Mutations in a minibinder against a TfoX N-terminal domain-containing protein

The target was a TfoX N-terminal domain-containing protein from Alphaproteobacteria.

Target sequence: MPTKKTVTSTPAEFRRRALACAGAVEGAHMGTADFRVHGKIFATLGSPDPAWGMVKLSAQDQAMRIDAEPAAFKPATGAWGRAGCTLVKLDAVDAVTLESAIRAAWRNVPAKKPPAKKKRS

Starting minibinder: GLSPEEKRKEIRESLEEIRRLLRKAPKKAPPERIEELRRKFERAEERFEQLYGERLREEGEEDEDEEDDVDEIMFYLLGIYNQLQRLLQ

Folding the sequences together gives this model.
């Protein structure tokens, strides 16, 4: 029986939701779109190819999402995965889950910190 | 996330892995694309060494500004790694 469901996520949806986060701005590195708040990347889009996004999560949140939806989330390779970089397969994630993951990554970025180094003394 | 020391260790491991892949790449991919990636890798390597050298002089009081620069290098290296892996497949 054919399934009528076709609504998963797209690169445009990922981008829209990343930019909806407060203070988010879009940039790029190595030709890959990235999304930053306070100068820190919380998400990227289009790497390794257009079928994937990436969100930077805490270790706990990364593990929970991979366990819950292994078809949609996997750690990036090696050191990057250990640092919280989490790949998102766009055609395997629904809109609610995608939004939740993007907002979690955005919240994971520290909001601000008093400067602690190399001010004049 | 990870402590700045843990990130630096992960970056160093990533540098070594990319360097190994670049050594193998001429057998599998067009030289012009490999050369472009090599130049980008060398730039990232140089930036990492600049930050690490200054860090060694200022022991003990680094903050988020240095961590932001390390994170940026980490993501740049990931981009190089992914492009290189695609070329080698």
């Amino acid at each position: 029986m054919p399934t009528k469901k076709t609504v998963t996520s797209t690169p445009a949806e990922f981008r829209r939701r990343a930019l909806a986060c407060a203070g988010a701005v879009e940039g790029a590195h190595m030709g890959t779109a990235d999304f930053r708040v306070h100068g820190k990347i919380f998400a990227t889009l289009g790497s390794p190819d257009p079928a994937w996004g990436m969100v930077k999560l805490s270790a706990q949140d990364q593990a929970m999402r991979i366990d819950a939806e292994p078809a949609a989330f996997k750690p990036a390779t090696g050191a990057w995965g250990r640092a919280g970089c989490t790949l998102v397969k766009l055609d395997a994630v629904d809109a609610v889950t995608l939004e939740s993951a993007i907002r979690a990554a955005w919240r994971n970025v520290p909001a601000k910190k008093p400067p602690a180094k190399k001010k004049r003394s | 996330g990870l402590s700045p020391e843990e990130k630096r260790k992960e970056i160093r491991e990533s540098l070594e892995e990319i360097r190994r892949l670049l050594r193998k790449a001429p057998k599998k991919a067009p030289p012009e694309r490999i050369e472009e990636l090599r130049r980008k890798f060398e730039r990232a390597e140089e930036r990492f060494e600049q930050l690490y050298g200054e860090r060694l002089r200022e022991e003990g009081e680094e903050d988020e500004d240095e961590e932001d620069d390390v994170d940026e290098i980490m993501f740049y290296l990931l981009g190089i790694y992914n492009q290189l892996q695609r070329l080698l497949q």

All structures and binding outcomes described here were computed predictions, and none was measured in the laboratory.

1. The first mutant was Tyr76Phe + Leu78Phe, in the binder's third helix, where Tyr76 lay against target Met30 and Leu78 against target Trp80. It ranked far better than the starting design and became the parent sequence. Phe76 stayed on Met30, while Phe78 reached target Ala76 as well as Trp80. The larger ring probably covered this nonpolar patch more fully, although either mutation could have supplied the gain.

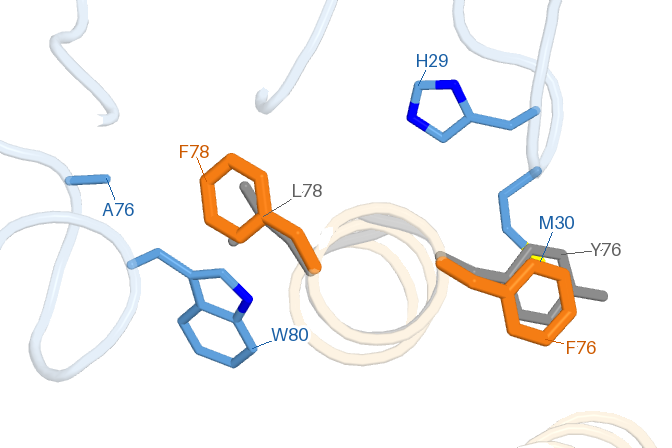
Tyr76Phe + Leu78Phe near target His29, Met30, Ala76 and Trp80, with old side chains gray, new ones orange and target residues blue. The close-ups each come from a single predicted structure, whose polar contacts are dashed; the discussion ignores those that don't recur across predictions.

2. Lys40Val + Leu77Lys changed a second-helix lysine that rested on target Met30 and a third-helix leucine that grazed target Trp80. Predicted binding was far weaker. The binder could not be placed reliably, so a penalty for bringing charge near Trp80 remained conjecture.

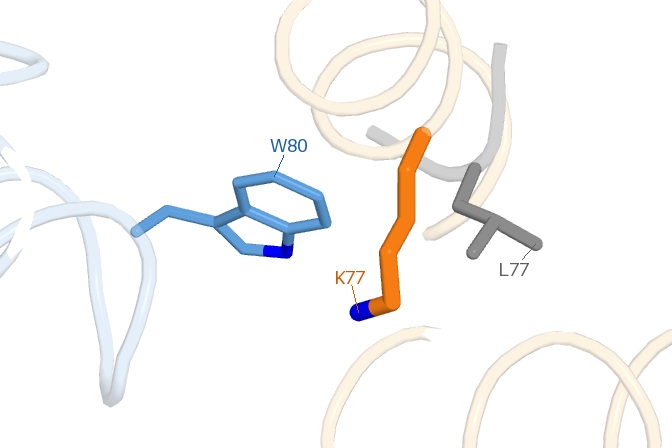
Leu77Lys beside target Trp80.

3. Glu59Ser + Phe75Ile replaced a second-helix glutamate with no lasting target contact and a third-helix ring set among target Ile41, Met54, Lys56 and Cys85. The ranking hardly moved, and the parent sequence was retained. Ile75 met target His29, Ile41 and Lys56, suggesting that a branched aliphatic group could stand in for the ring.

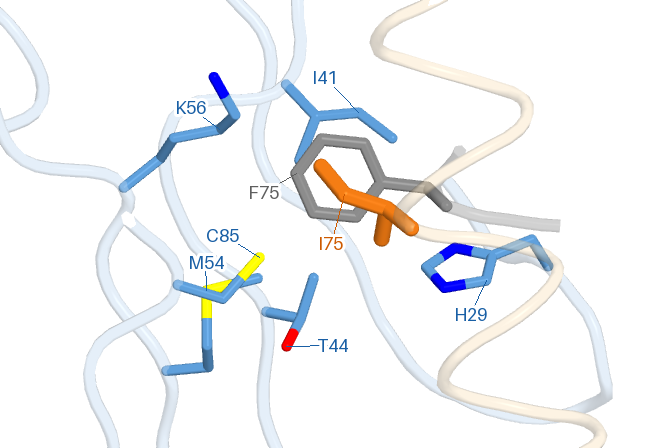
Phe75Ile among target His29, Ile41, Met54, Lys56 and Cys85.

4. Ile18Leu + Tyr81Phe altered two neighbours of target Trp80, in the first and third helices; Tyr81 also touched target Thr77. This mutant ranked far worse. Both new side chains kept the same partners, so the contacts did not explain the loss.

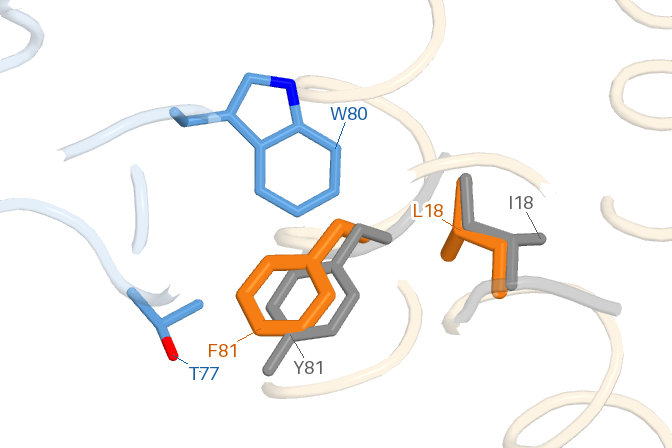
Ile18Leu + Tyr81Phe with target Thr77 and Trp80.

5. In Phe76Asp + Leu77His, the outgoing residues lay against target Met30 and at the edge of target Trp80, respectively. The pair was expected to hurt binding. Asp76 still met Met30 and His77 settled against Trp80, but polar groups, especially a carboxylate, may have lost water there with little in return.

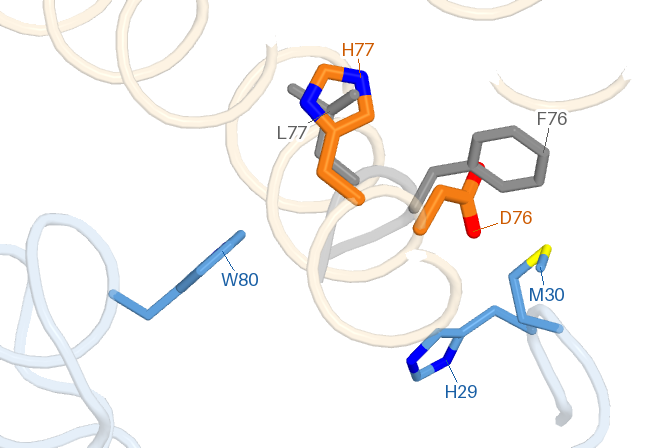
Phe76Asp + Leu77His near target His29, Met30 and Trp80.

6. Glu64His + Tyr81Glu involved a glutamate early in the third helix, without a steady target partner, and the ring lying on target Thr77 and Trp80. The mutant was expected to be a far weaker binder. His64 only brushed target Lys113, and Glu81 left Trp80 and scarcely reached Thr77. The binder shifted, losing hydrogen bonds to target Trp80 and Ser47, perhaps because the ring had helped to seat the helix.

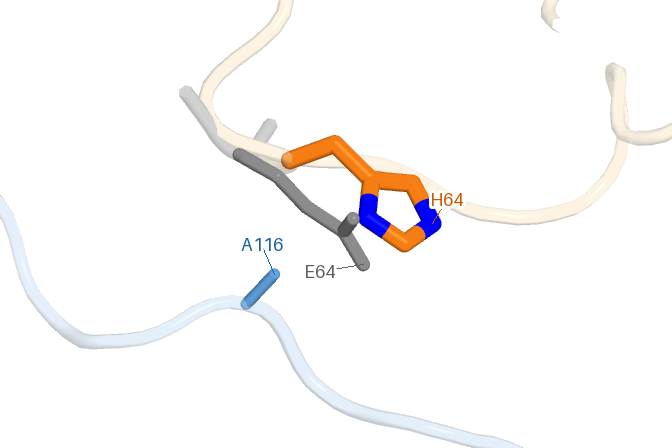
Glu64His near target Ala116, with the parent binder superposed on the mutant's pose.

7. Asn82Asp + Gln83Trp changed two amides late in the third helix. Asn82 hydrogen-bonded to target Ser47 and touched target Pro48, while Gln83 bonded to the backbone of target Met30. The mutant ranked far worse. Its placement was uncertain, but added charge and bulk could plausibly have disrupted these hydrogen bonds.

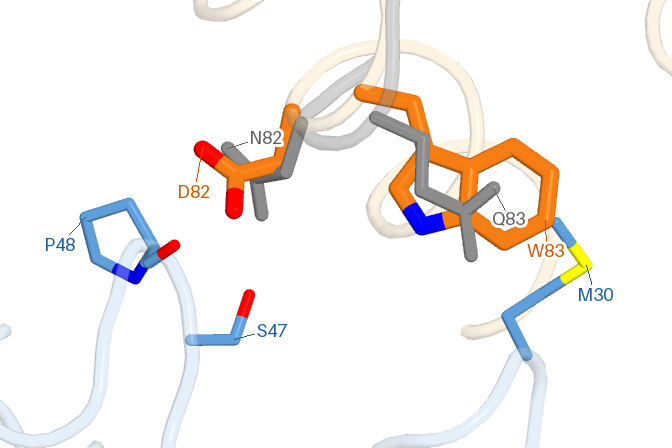
Asn82Asp + Gln83Trp superposed on the parent's pose, with target Met30, Ser47 and Pro48.

8. Next came Glu72Ile + Phe75Leu. In the third helix, Glu72 formed a salt bridge with target Arg36, and Phe75 occupied the target's Ile41, Met54, Lys56 and Cys85 patch. Predicted binding was far weaker. Ile72 made only glancing contact with Arg36 and Ile41, and Leu75 kept just Ile41 and Met54. The missing salt bridge, the sparser packing or both were probably responsible.

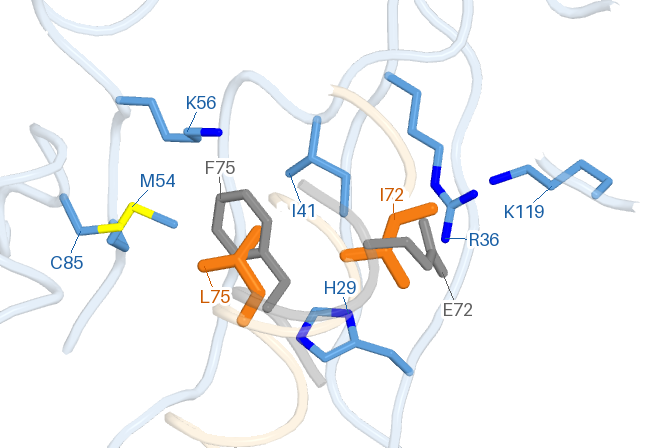
Glu72Ile + Phe75Leu with target Arg36, Ile41, Met54, Lys56 and Cys85.

9. Phe75Trp + Phe78Leu enlarged the ring on that same patch and removed the one against target Ala76 and Trp80. It ranked worse than the parent sequence. Both new residues touched more of the target, but the binder moved, parting its Ser14 from Trp80 and its Lys40 from target Met30. Local gains apparently came at the expense of the overall fit.

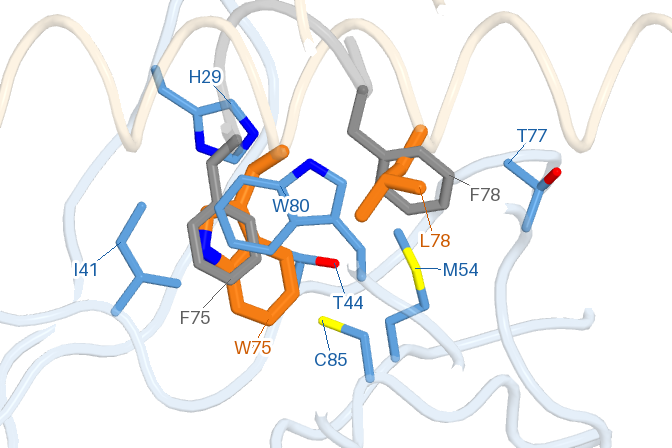
Phe75Trp + Phe78Leu among target His29, Ile41, Met54, Trp80 and Cys85.

10. Glu72Ile + Leu77Glu replaced the salt-bridge partner of target Arg36 and the leucine bordering target Trp80. Together they were expected to hurt greatly. No dependable pose emerged, although losing the ion pair and putting an acid near the indole were both plausible costs.

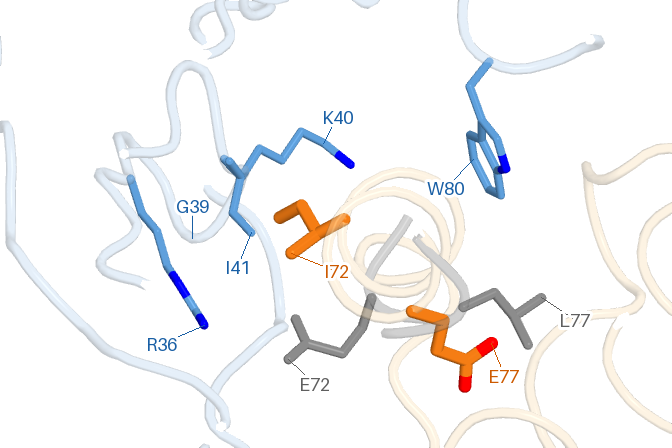
Glu72Ile + Leu77Glu near target Arg36, Ile41 and Trp80.

11. Glu10Leu + Met74Phe lay in the first and third helices. Glu10 touched target Ala79 and formed a salt bridge with target Arg82; Met74 met target Trp80 through packing and a backbone hydrogen bond. The mutant ranked better and became the parent sequence. Leu10 lay against target Ala79, Arg82 and Ala83, while Phe74 kept the hydrogen bond and covered Ala79, Trp80 and Ala83. Broader nonpolar contact with this target helix seemed to outweigh the lost salt bridge.

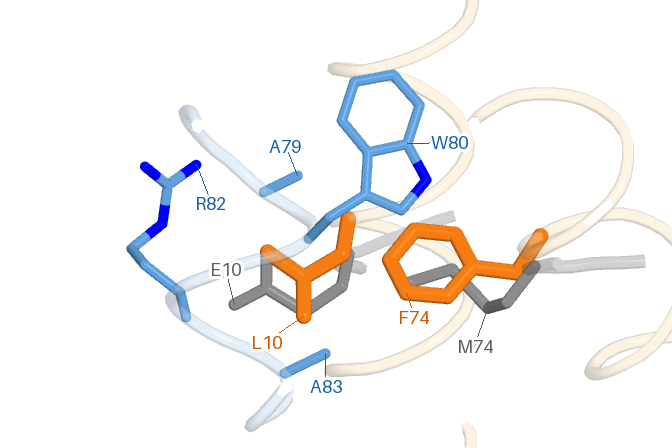
Glu10Leu + Met74Phe with target Ala79, Trp80, Arg82 and Ala83.

12. Asp68Asn + Asp71Asn neutralized two third-helix acids, each in a salt bridge with target Lys40. Predicted binding was stronger, and both mutations joined the parent sequence. Asn68 touched target Gly39 and hydrogen-bonded to target Lys40 and the backbone of target His38. Asn71 lay along that lysine and bonded to the backbone of target Ile41. Unlike carboxylates, amides can donate hydrogen bonds, which probably suited this stretch of accessible backbone. Binder Glu64 meanwhile took up a salt bridge with the lysine.

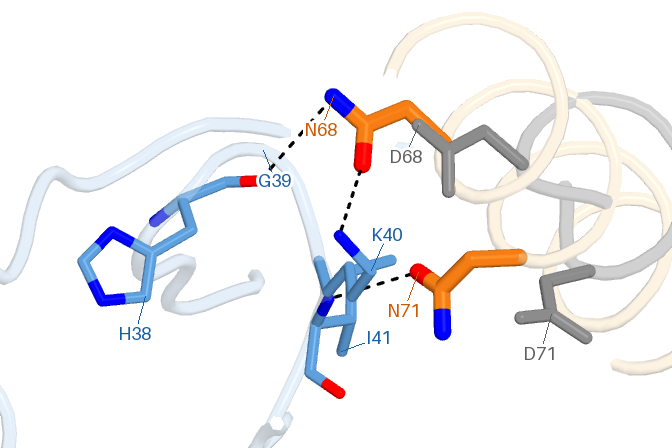
Asp68Asn + Asp71Asn along target His38, Gly39, Lys40 and Ile41.

13. Phe74Thr + Phe75Trp changed adjacent rings, the first on target Trp80 and Ala83, the second now among target His29, Ile41, Thr44, Met54, Lys56 and Cys85. The result ranked far worse. Thr74 kept the backbone hydrogen bond to Trp80 but lost the packing, and Trp75 retained all its partners except His29. Threonine was probably too small to cover Trp80, and the bulkier residue at 75 may have added to the cost.

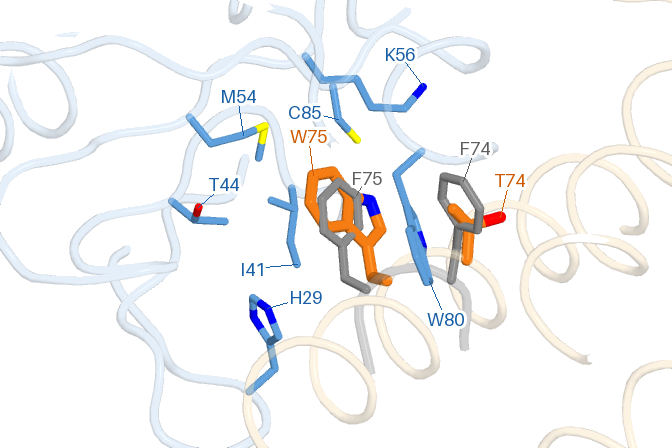
Phe74Thr + Phe75Trp with target His29, Ile41, Met54, Trp80 and Cys85.

14. Lys40Tyr + Tyr81Phe altered the binder's lysine on target Met30 and its tyrosine on target Thr77 and Trp80. Predicted binding was about the same, and neither mutation was kept. The contacts also persisted, suggesting that the Tyr81 hydroxyl was dispensable. This cast suspicion on Ile18Leu in mutant 4, although the parent sequence and companion mutation differed.

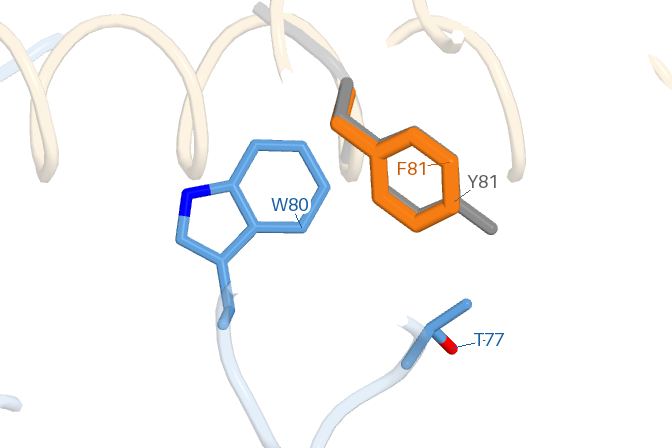
Tyr81Phe beside target Thr77 and Trp80.

15. Asn68Asp + Phe78Tyr changed the amide bonded to target His38 and Lys40 and the ring against target Ala76 and Trp80. The mutant was expected to be a weaker binder. Asp68 regained the salt bridge to that lysine but lost the His38 backbone bond, while Tyr78 kept the ring's contacts. Either the missing donor or a hydroxyl in nonpolar surroundings could have accounted for the decline.

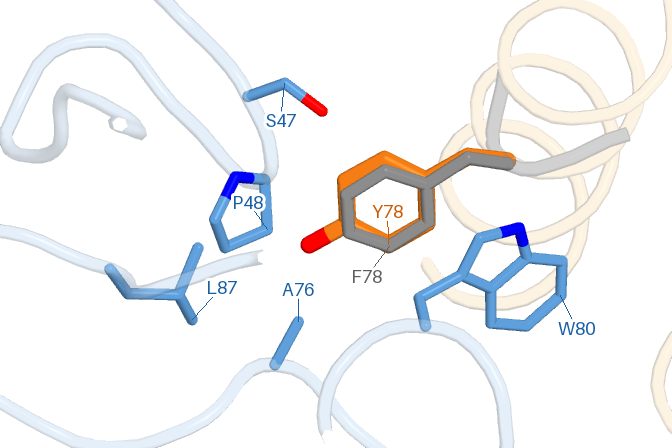
Phe78Tyr near target Ser47, Pro48, Ala76 and Trp80.

16. Phe74Tyr + Tyr81Glu replaced two rings flanking target Trp80, which also touched target Ala83 and Thr77, respectively. It ranked far worse. No reliable arrangement of the complex was found. Both mutants carrying Tyr81Glu fared badly, consistent with a need for the ring, though neither isolated that mutation.

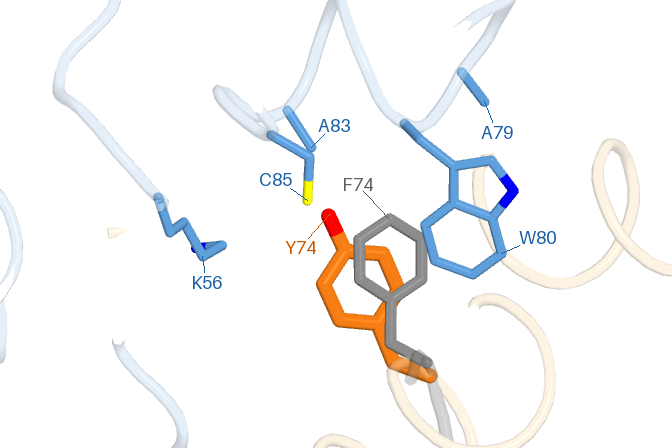
Phe74Tyr among target Lys56, Ala79, Trp80, Ala83 and Cys85.

The best design was mutant 12, carrying Glu10Leu + Asp68Asn + Asp71Asn + Met74Phe + Tyr76Phe + Leu78Phe. It ranked far better than the starting design, and its interface was predicted with confidence.

Final sequence: GLSPEEKRKLIRESLEEIRRLLRKAPKKAPPERIEELRRKFERAEERFEQLYGERLREEGEEDEDEENDVNEIFFFLFGIYNQLQRLLQ

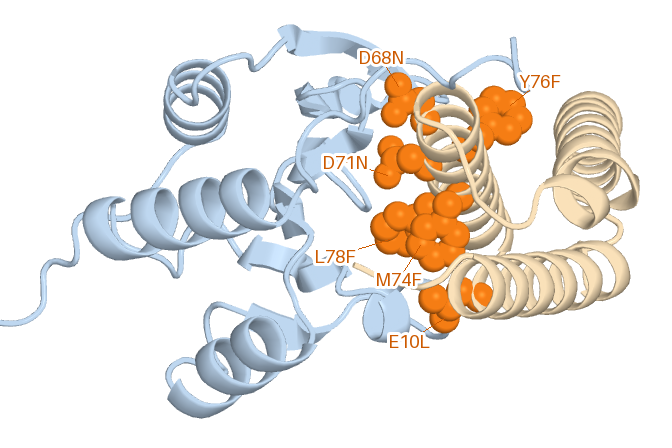
The final complex, with the target pale blue, the binder pale orange and side chains that differ from the start as orange spheres.

The predictions favored an interface carried mainly by the binder's third helix. Target Trp80 was best surrounded by phenylalanines at binder positions 74 and 78 and tyrosine or phenylalanine at 81, with Leu10 and Ile18 nearby on the first helix. Phenylalanine at 76 suited target Met30, and phenylalanine, or apparently isoleucine, at 75 suited the patch around target Ile41. Around this nonpolar core, they favored asparagines at 68 and 71 facing target backbone, glutamate at 72 opposite target Arg36, and amides at 82 and 83. They disfavored mutants with charge at 76, 77 or 81, a small polar residue at 74, tryptophan at 75 or isoleucine at 72. Because mutations came in pairs, each single-position preference remained an inference.